Mutating a minibinder against alkylmercury lyase

The target is alkylmercury lyase from Actinomycetota.

Target sequence: MNEIDSEVRVEIYRHFVDAGVAPTYLDIAQAVHVDPADALAAFRRLADDHVIVLAPGSTYIWMANPFSAMPTDFTVRAGGRQWWGNCIWDALGIVALLGEDAEVSTSCPDCGESLTVSVVDGRVGHDHRVVHYSIPAARWWDDIGAT

Starting binder: NEEIKAELEELVERVIRRLERIFRRRDSDRSPREVARAALAALVNFIRELERRFGVDIEEVDKEDDELSRLIREAIEAITRAYADLQREFVRSQ

Co-folded model of the target and the binder:
């Protein structure tokens, strides 16, 4: 990964943290002081390397693991701001990346049940509920409950 | 030329209006996720329409230095700014 791709990658993540949304290639070009074409080429190389996901045939970020560019059922809240992951593991990864206490909320679109967990000092709190997802509930609790 | 530029400006204006309707519509049936997916679909469709209408490959447009490629890049930049502004507005309202 070349130096411009590394700078672009770092700035993509900084933008998600600070703004709560995915940057466009124009946001990145301004922030890292390169031409828009160079920022877009970096996006395409990062997508080819599976660092980010662009919407098919486009220039727009869909995902940059652990962040989703769009609202999802997995919300992280901290410091009056919010972010979204594509699954519970992404949401916990966002908390780890933030390095601060946070609340993770989920909802099941099929059954309507929700789960809210607090993460304090890197540990998941006691307020858990089992919900029905496409992911087996036993796997969920085994991984979350280990702390 | 001016005909191509006018066609691109009309397309850009139409796509921006579509994005505005998606982000600002107070439809009771659409969740934030559905709004976000619709907006992204509109962006993908815009790119495909550019490629079809003008016989171009967007990845090649990024590399070319001719007038058509420059006009197409300007159109994409205009749409990208509008999308970024609307997305930020929408997320803040959630």
């Amino acid at each position: 990964m070349n130096e411009i791709d590394s700078e672009v990658r770092v700035e993509i993540y900084r933008h998600f943290v600070d703004a709560g949304v995915a940057p466009t290639y124009l946001d990145i070009a301004q922030a890292v002081h390169v031409d828009p074409a160079d920022a877009l080429a970096a996006f395409r190389r990062l997508a080819d390397d599976h660092v980010i996901v662009l919407a098919p045939g486009s220039t727009y970020i869909w995902m940059a693991n652990p962040f989703s560019a769009m609202p999802t059922d997995f919300t992280v809240r901290a410091g009056g701001r919010q972010w979204w992951g594509n699954c519970i593991w992404d949401a916990l990864g966002i908390v780890a990346l933030l390095g601060e206490d946070a609340e993770v909320s989920t909802s099941c679109p099929d059954c309507g049940e929700s789960l809210t967990v607090s993460v304090v000092d890197g540990r998941v709190g006691h307020d858990h509920r089992v919900v029905h997802y496409s992911i087996p509930a036993a796997r969920w609790w085994d991984d979350i409950g280990a702390t | 030329n001016e005909e191509i530029k006018a066609e691109l400006e009309e397309l850009v204006e139409r796509v921006i209006r579509r994005l505005e309707r998606i982000f600002r519509r107070r439809d009771s049936d659409r969740s934030p996720r559905e709004v976000a997916r619709a907006a992204l679909a509109a962006l993908v469709n815009f790119i495909r329409e550019l490629e079809r209408r003008f016989g171009v490959d967007i990845e090649e447009v990024d590399k070319e230095d001719d007038e058509l490629s420059r006009l197409i890049r300007e159109a994409i930049e205009a749409i990208t700014r509008a999308y970024a502004d609307l997305q930020r507005e929408f997320v803040r309202s959630q």

Every structure and outcome here is a computational prediction, and no binding has been measured.

Step 1. With E59->R and T80->V, the modelled interface deteriorates. Binder E59 lies against target R44, while binder T80 nestles among target T24, Y25, L26 and Y60, hydrogen bonding to Y60. The variant cannot be placed reliably. Charge repulsion from arginine and the loss of the threonine hydroxyl are both plausible causes. The starting design remains the incumbent.

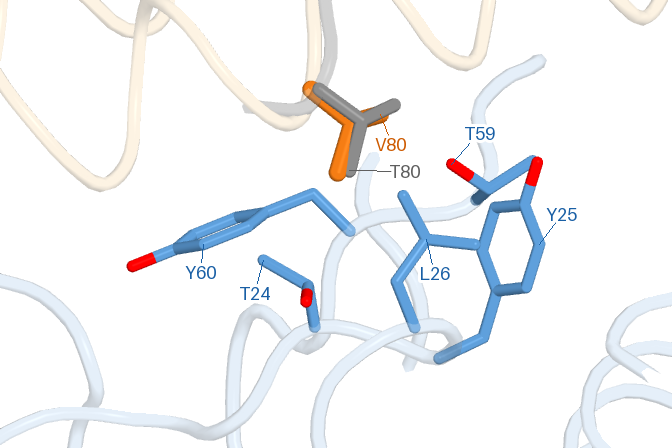
T80->V near target T24, Y25, L26 and Y60, with the old side chain gray, the new one orange and target residues blue. The close-ups each come from a single predicted structure, whose polar contacts are dashed; a bond that most other predictions lack is treated as absent in the text.

Step 2. V44->T, in binder helix 2, leaves predicted binding about the same and is not kept. Valine only grazes target A55, P56 and S58, and the similarly sized threonine grazes just P56, so there is probably little at stake.

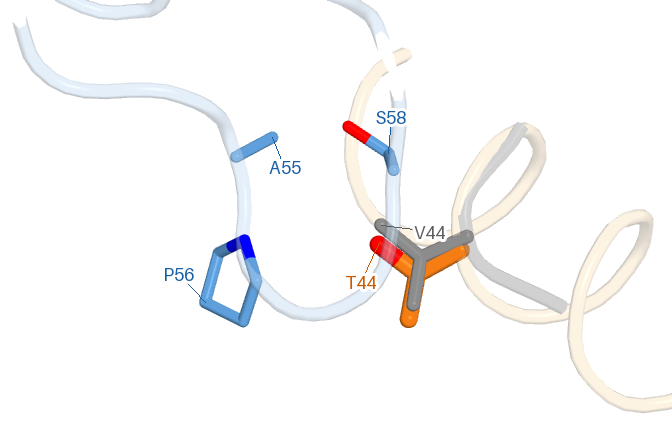
V44->T beside target A55, P56 and S58.

Step 3. A6->G, in helix 1, outperforms in silico and becomes the incumbent. Neither residue makes lasting contact with the target. Binder Y83 picks up target T24, but the contacts do not explain how this distant mutation helps.

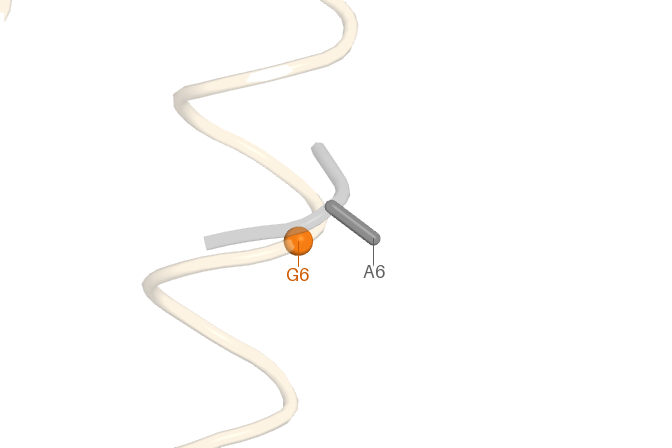
A6->G, with no target residue near enough to draw.

Step 4. L43->I, in helix 2, is predicted to weaken binding sharply and is dropped. Both isomers touch target Y60. Elsewhere, hydrogen bonds appear, but binder E59, D62 and I76 lose their packing against target R44, L40 and Y25, respectively. Isoleucine branches nearer the backbone, which may alter how the binder seats itself.

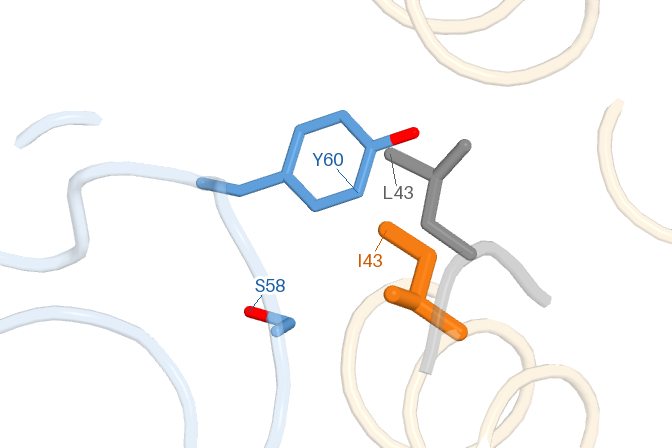
L43->I next to target S58 and Y60.

Step 5. A36->F, also in helix 2, is predicted to boost binding and is carried forward. Alanine reaches only target M70, whereas phenylalanine covers M70 and P71. Methionine and proline give this loop a nonpolar surface, which the ring probably buries more fully.

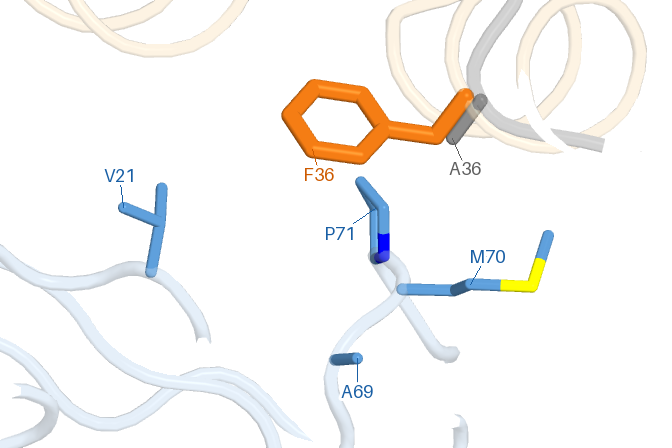
A36->F among target V21, A69, M70 and P71.

Step 6. Combining I58->F with Q87->E gives what is expected to be a much weaker binder, so the incumbent stays. Binder I58, in helix 3, skims target R44, G57 and T59, and Q87, in helix 4, rests on target V21. The variant has no dependable placement, leaving it unclear whether the added bulk or the charge beside valine is responsible.

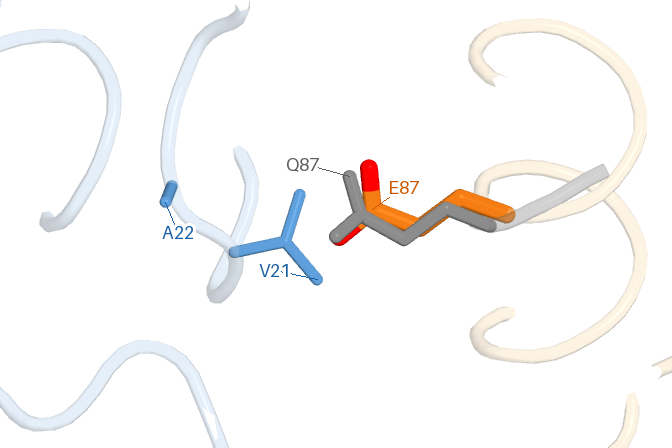
Q87->E near target V21 and A22, with the variant overlaid on the earlier design's pose.

Step 7. R37->V with L43->I underperforms in silico, and neither is kept. The two positions still meet target M70 and Y60, respectively. Binder V91 gains target W84, but the salt bridge from binder R33 to target D73 goes, as does packing against target A55 and S58. Step 4 makes isoleucine the likelier culprit, though valine's own effect is unknown.

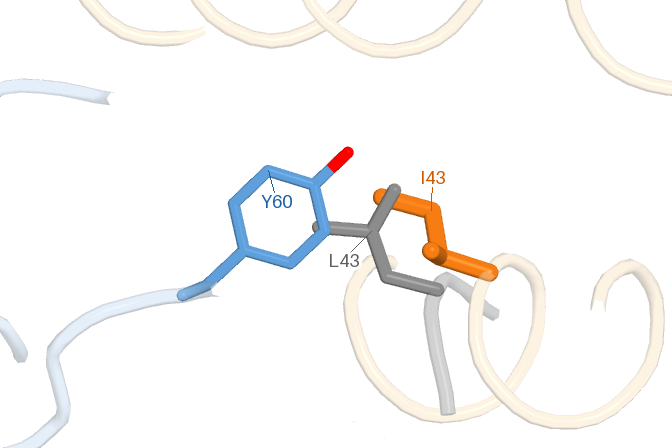
L43->I against target Y60.

Step 8. After E77->L in helix 4, the modelled interface deteriorates badly, and the incumbent stands. Leucine keeps glutamate's contact with target L26, and binder L40 gains target W62, but binder D62 loses its salt bridge to target R44. That indirect loss may matter, since the local contact explains little. A nonpolar neighbor does not guarantee that a nonpolar replacement helps.

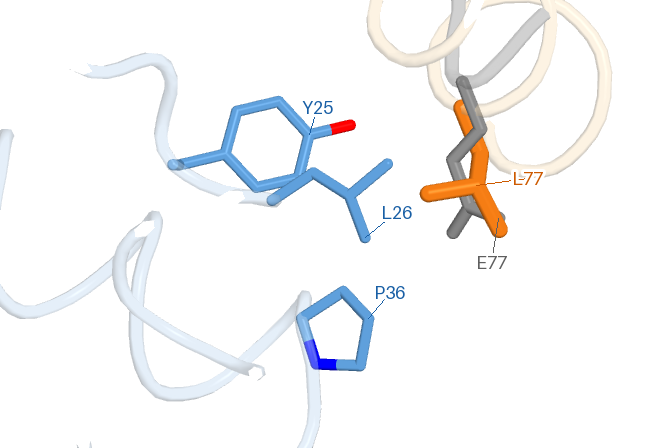
E77->L alongside target Y25, L26 and P36.

Step 9. I47->W plus E77->R is predicted to diminish binding and is discarded. Both larger residues reach further: tryptophan adds target T59 to S58, and arginine adds target P36 to L26. Backbone hydrogen bonds to target R44 also form. However, binder R33 lets go of target T72 and D73, and binder L40 of target A55, suggesting that the new contacts come at the expense of the rest of helix 2.

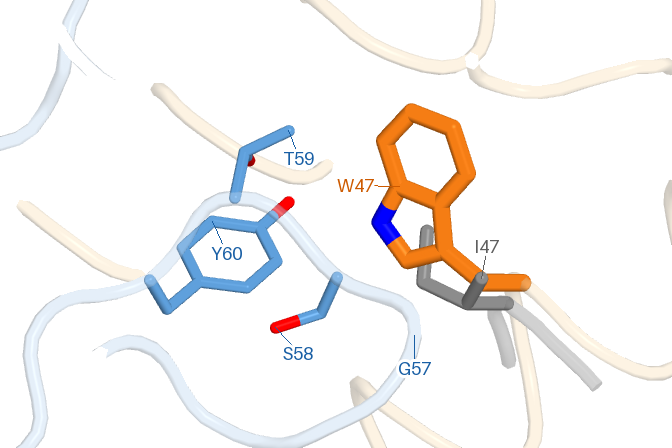
I47->W by target G57, S58, T59 and Y60.

Step 10. Pairing E77->L with T80->F underperforms heavily in silico and is rejected. In the incumbent both positions touch target L26, and T80 also fits against target T24, Y25 and Y60. No trustworthy arrangement emerges for the variant. Phenylalanine may crowd this site and cannot replace the hydroxyl's bond to Y60, but E77->L is already damaging alone.

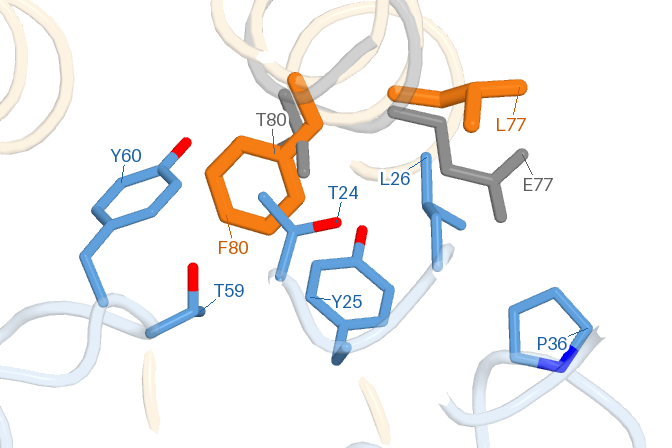
T80->F and E77->L overlaid on the earlier design's pose, near target T24, Y25, L26, P36 and Y60.

Step 11. F36->H is predicted to weaken binding greatly, so phenylalanine stays. Histidine still lies against target M70 and P71, and binder R33 gains P71, while binder E59 loses a salt bridge to target R44. Together with step 5, this suggests that the patch needs a hydrophobic side chain, and that a smaller, polar ring is a poor substitute.

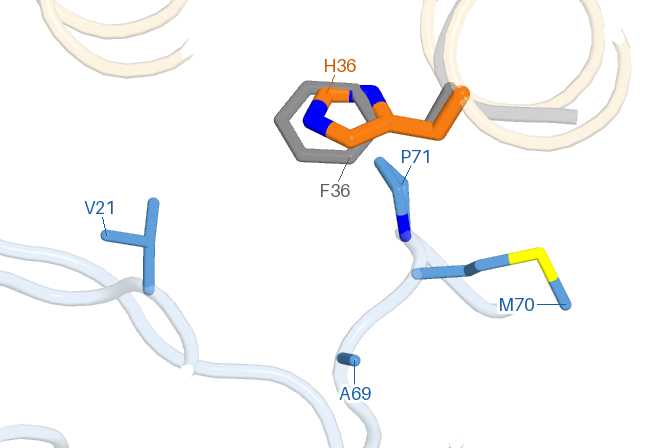
F36->H facing target V21, A69, M70 and P71.

Step 12. With R37->M and L40->Y in helix 2, the modelled interface improves, giving a new incumbent. Methionine keeps target M70 and adds W62. Where leucine meets only target A55, tyrosine also reaches Y60, I61, W62 and M70 and hydrogen bonds to the I61 backbone. Binder Y83 loses target Y60. Fuller coverage of this largely nonpolar surface probably helps, but neither mutation can be credited separately.

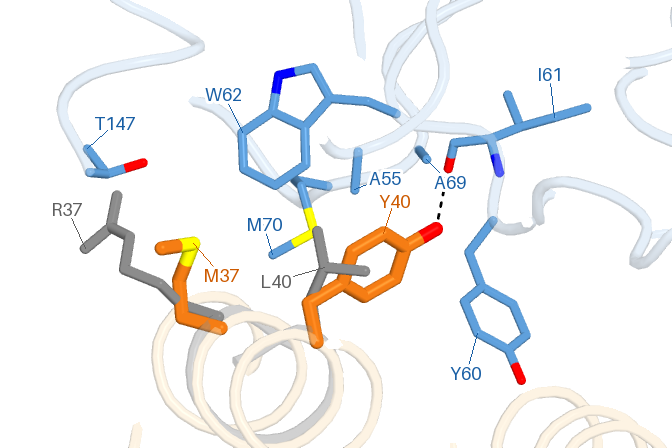
L40->Y and R37->M amid target A55, Y60, I61, W62 and M70.

Step 13. Y40->L with L43->A is predicted to strengthen binding, and both are adopted. The restored leucine gives up target I61 and its hydrogen bond but holds A55, Y60, W62 and M70, and alanine still touches Y60. Binder F36 gains target V21, binder V44 gains target S58, and binder R48 bonds to the target P56 backbone. Meanwhile, binder T80 and Y83 lose target Y60 and T24, respectively. The smaller side chains may together let helix 2 settle closer.

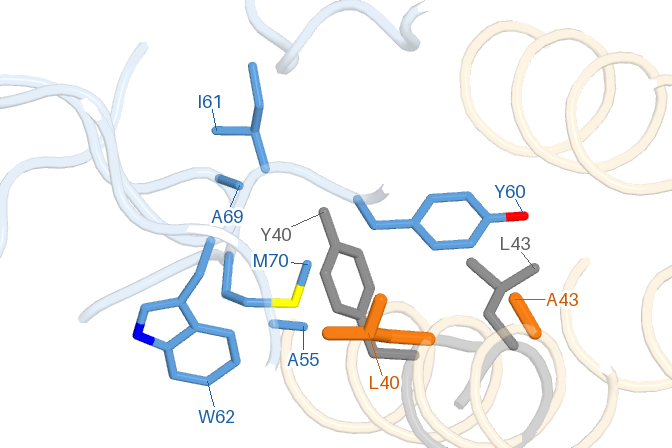
Y40->L and L43->A with target A55, Y60, I61, W62 and M70.

Step 14. F36->I with R81->Q is expected to make a weaker binder and is not retained. Phenylalanine now spans target V21, M70, P71 and W84, whereas isoleucine merely brushes A69 and W84. Nearby binder residues P32, M37 and L40 each lose some packing. Glutamine preserves arginine's contact with target L26, so the missing ring is the more likely cause.

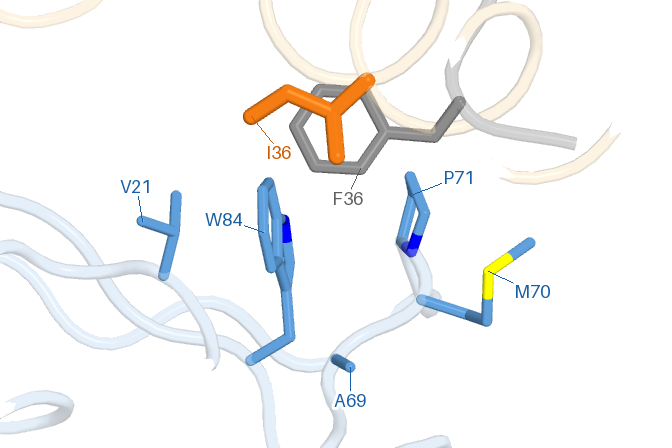
F36->I near target V21, A69, M70, P71 and W84.

Step 15. I47->V and I58->K perform about level with the incumbent in silico, so it stays. The shorter valine loses target S58, and lysine turns a glancing contact into a positive charge near target R44. Binder V91 gains target V21, while other helix 2 contacts with target A55, P56 and S58 lapse. The contacts do not explain why this costs so little.

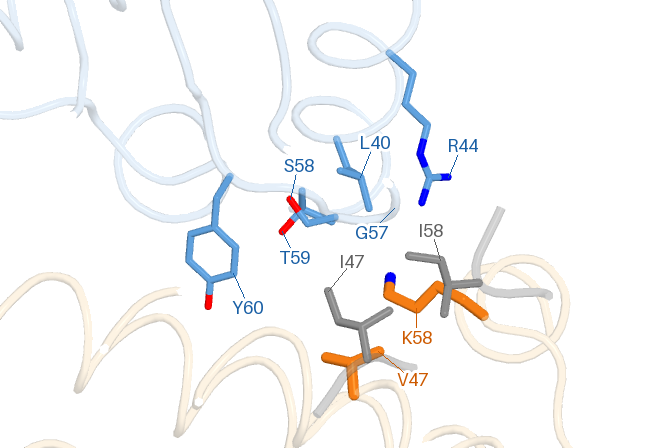
I58->K and I47->V around target R44, G57, S58 and T59.

Step 16. I58->V and D62->F, both in helix 3, leave predicted binding essentially unchanged and are set aside. Position 58 stays marginal. Phenylalanine keeps target L40 and trades aspartate's salt bridge with target R44 for packing against target Y25 and A37, while binder E77 loses target P36. The nonpolar contact may offset the lost charge pair.

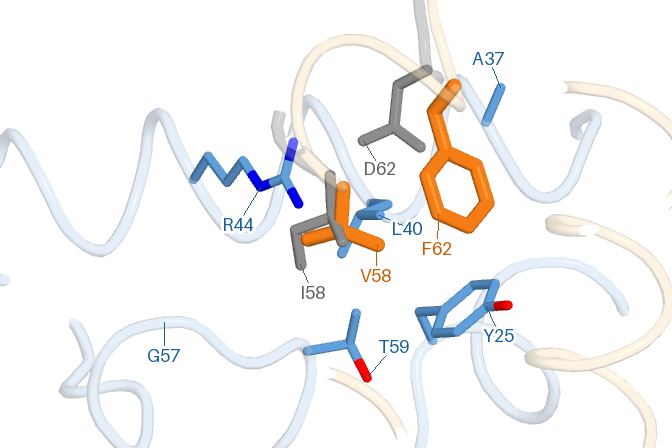
D62->F and I58->V beside target Y25, A37, L40 and R44.

Step 17. With L40->M and R88->N, the modelled interface holds roughly steady, and the incumbent remains. Methionine retains target Y60, W62 and M70 but not A55. Asparagine, in helix 4, gives up the salt bridge to target D27 and only skims target V21. A flexible nonpolar residue seems adequate at position 40, and that bridge appears dispensable in this pairing.

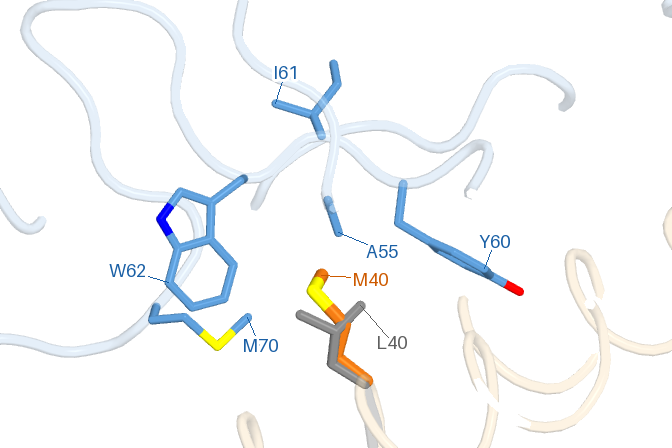
L40->M among target A55, Y60, I61, W62 and M70.

The best design overall comes from step 13. It carries A6->G, A36->F, R37->M and L43->A, has a confidently modelled interface, and is expected to be a much stronger binder than the starting design.

Final binder: NEEIKGELEELVERVIRRLERIFRRRDSDRSPREVFMAALAAAVNFIRELERRFGVDIEEVDKEDDELSRLIREAIEAITRAYADLQREFVRSQ

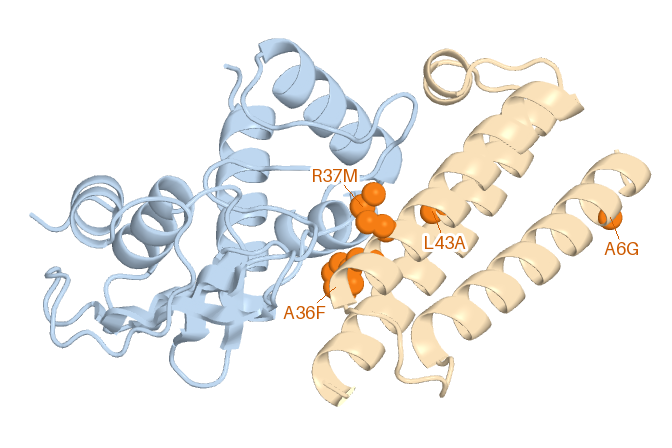
The whole final complex, with the target pale blue, the binder pale orange and side chains that differ from the start as orange spheres.

The predictions favor a binder whose helix 2 lays a nonpolar face over the target's loops. That means phenylalanine at 36 against target V21, M70, P71 and W84, methionine at 37 against W62 and M70, leucine or methionine at 40 against Y60, W62 and M70, and a small alanine at 43 against Y60. Only the phenylalanine is supported by single mutations, while the others are judged in pairs. Glycine at binder position 6 is also favored, for no evident reason.

On helix 4, the predictions favor retaining I76, E77, T80 and R81 over the target's T24 to L26 stretch, and Q87 beside target V21. Binder positions 44, 58, 62 and 88 tolerate some change, with 62 accepting either an acid or an aromatic ring. The clearest things to avoid are histidine at 36, isoleucine at 43 and leucine at 77. Isoleucine at 36, large aromatics at 47, 58 or 80, arginine at 59 or 77, valine at 80 and glutamate at 87 are also suspect, though each appears only alongside another mutation.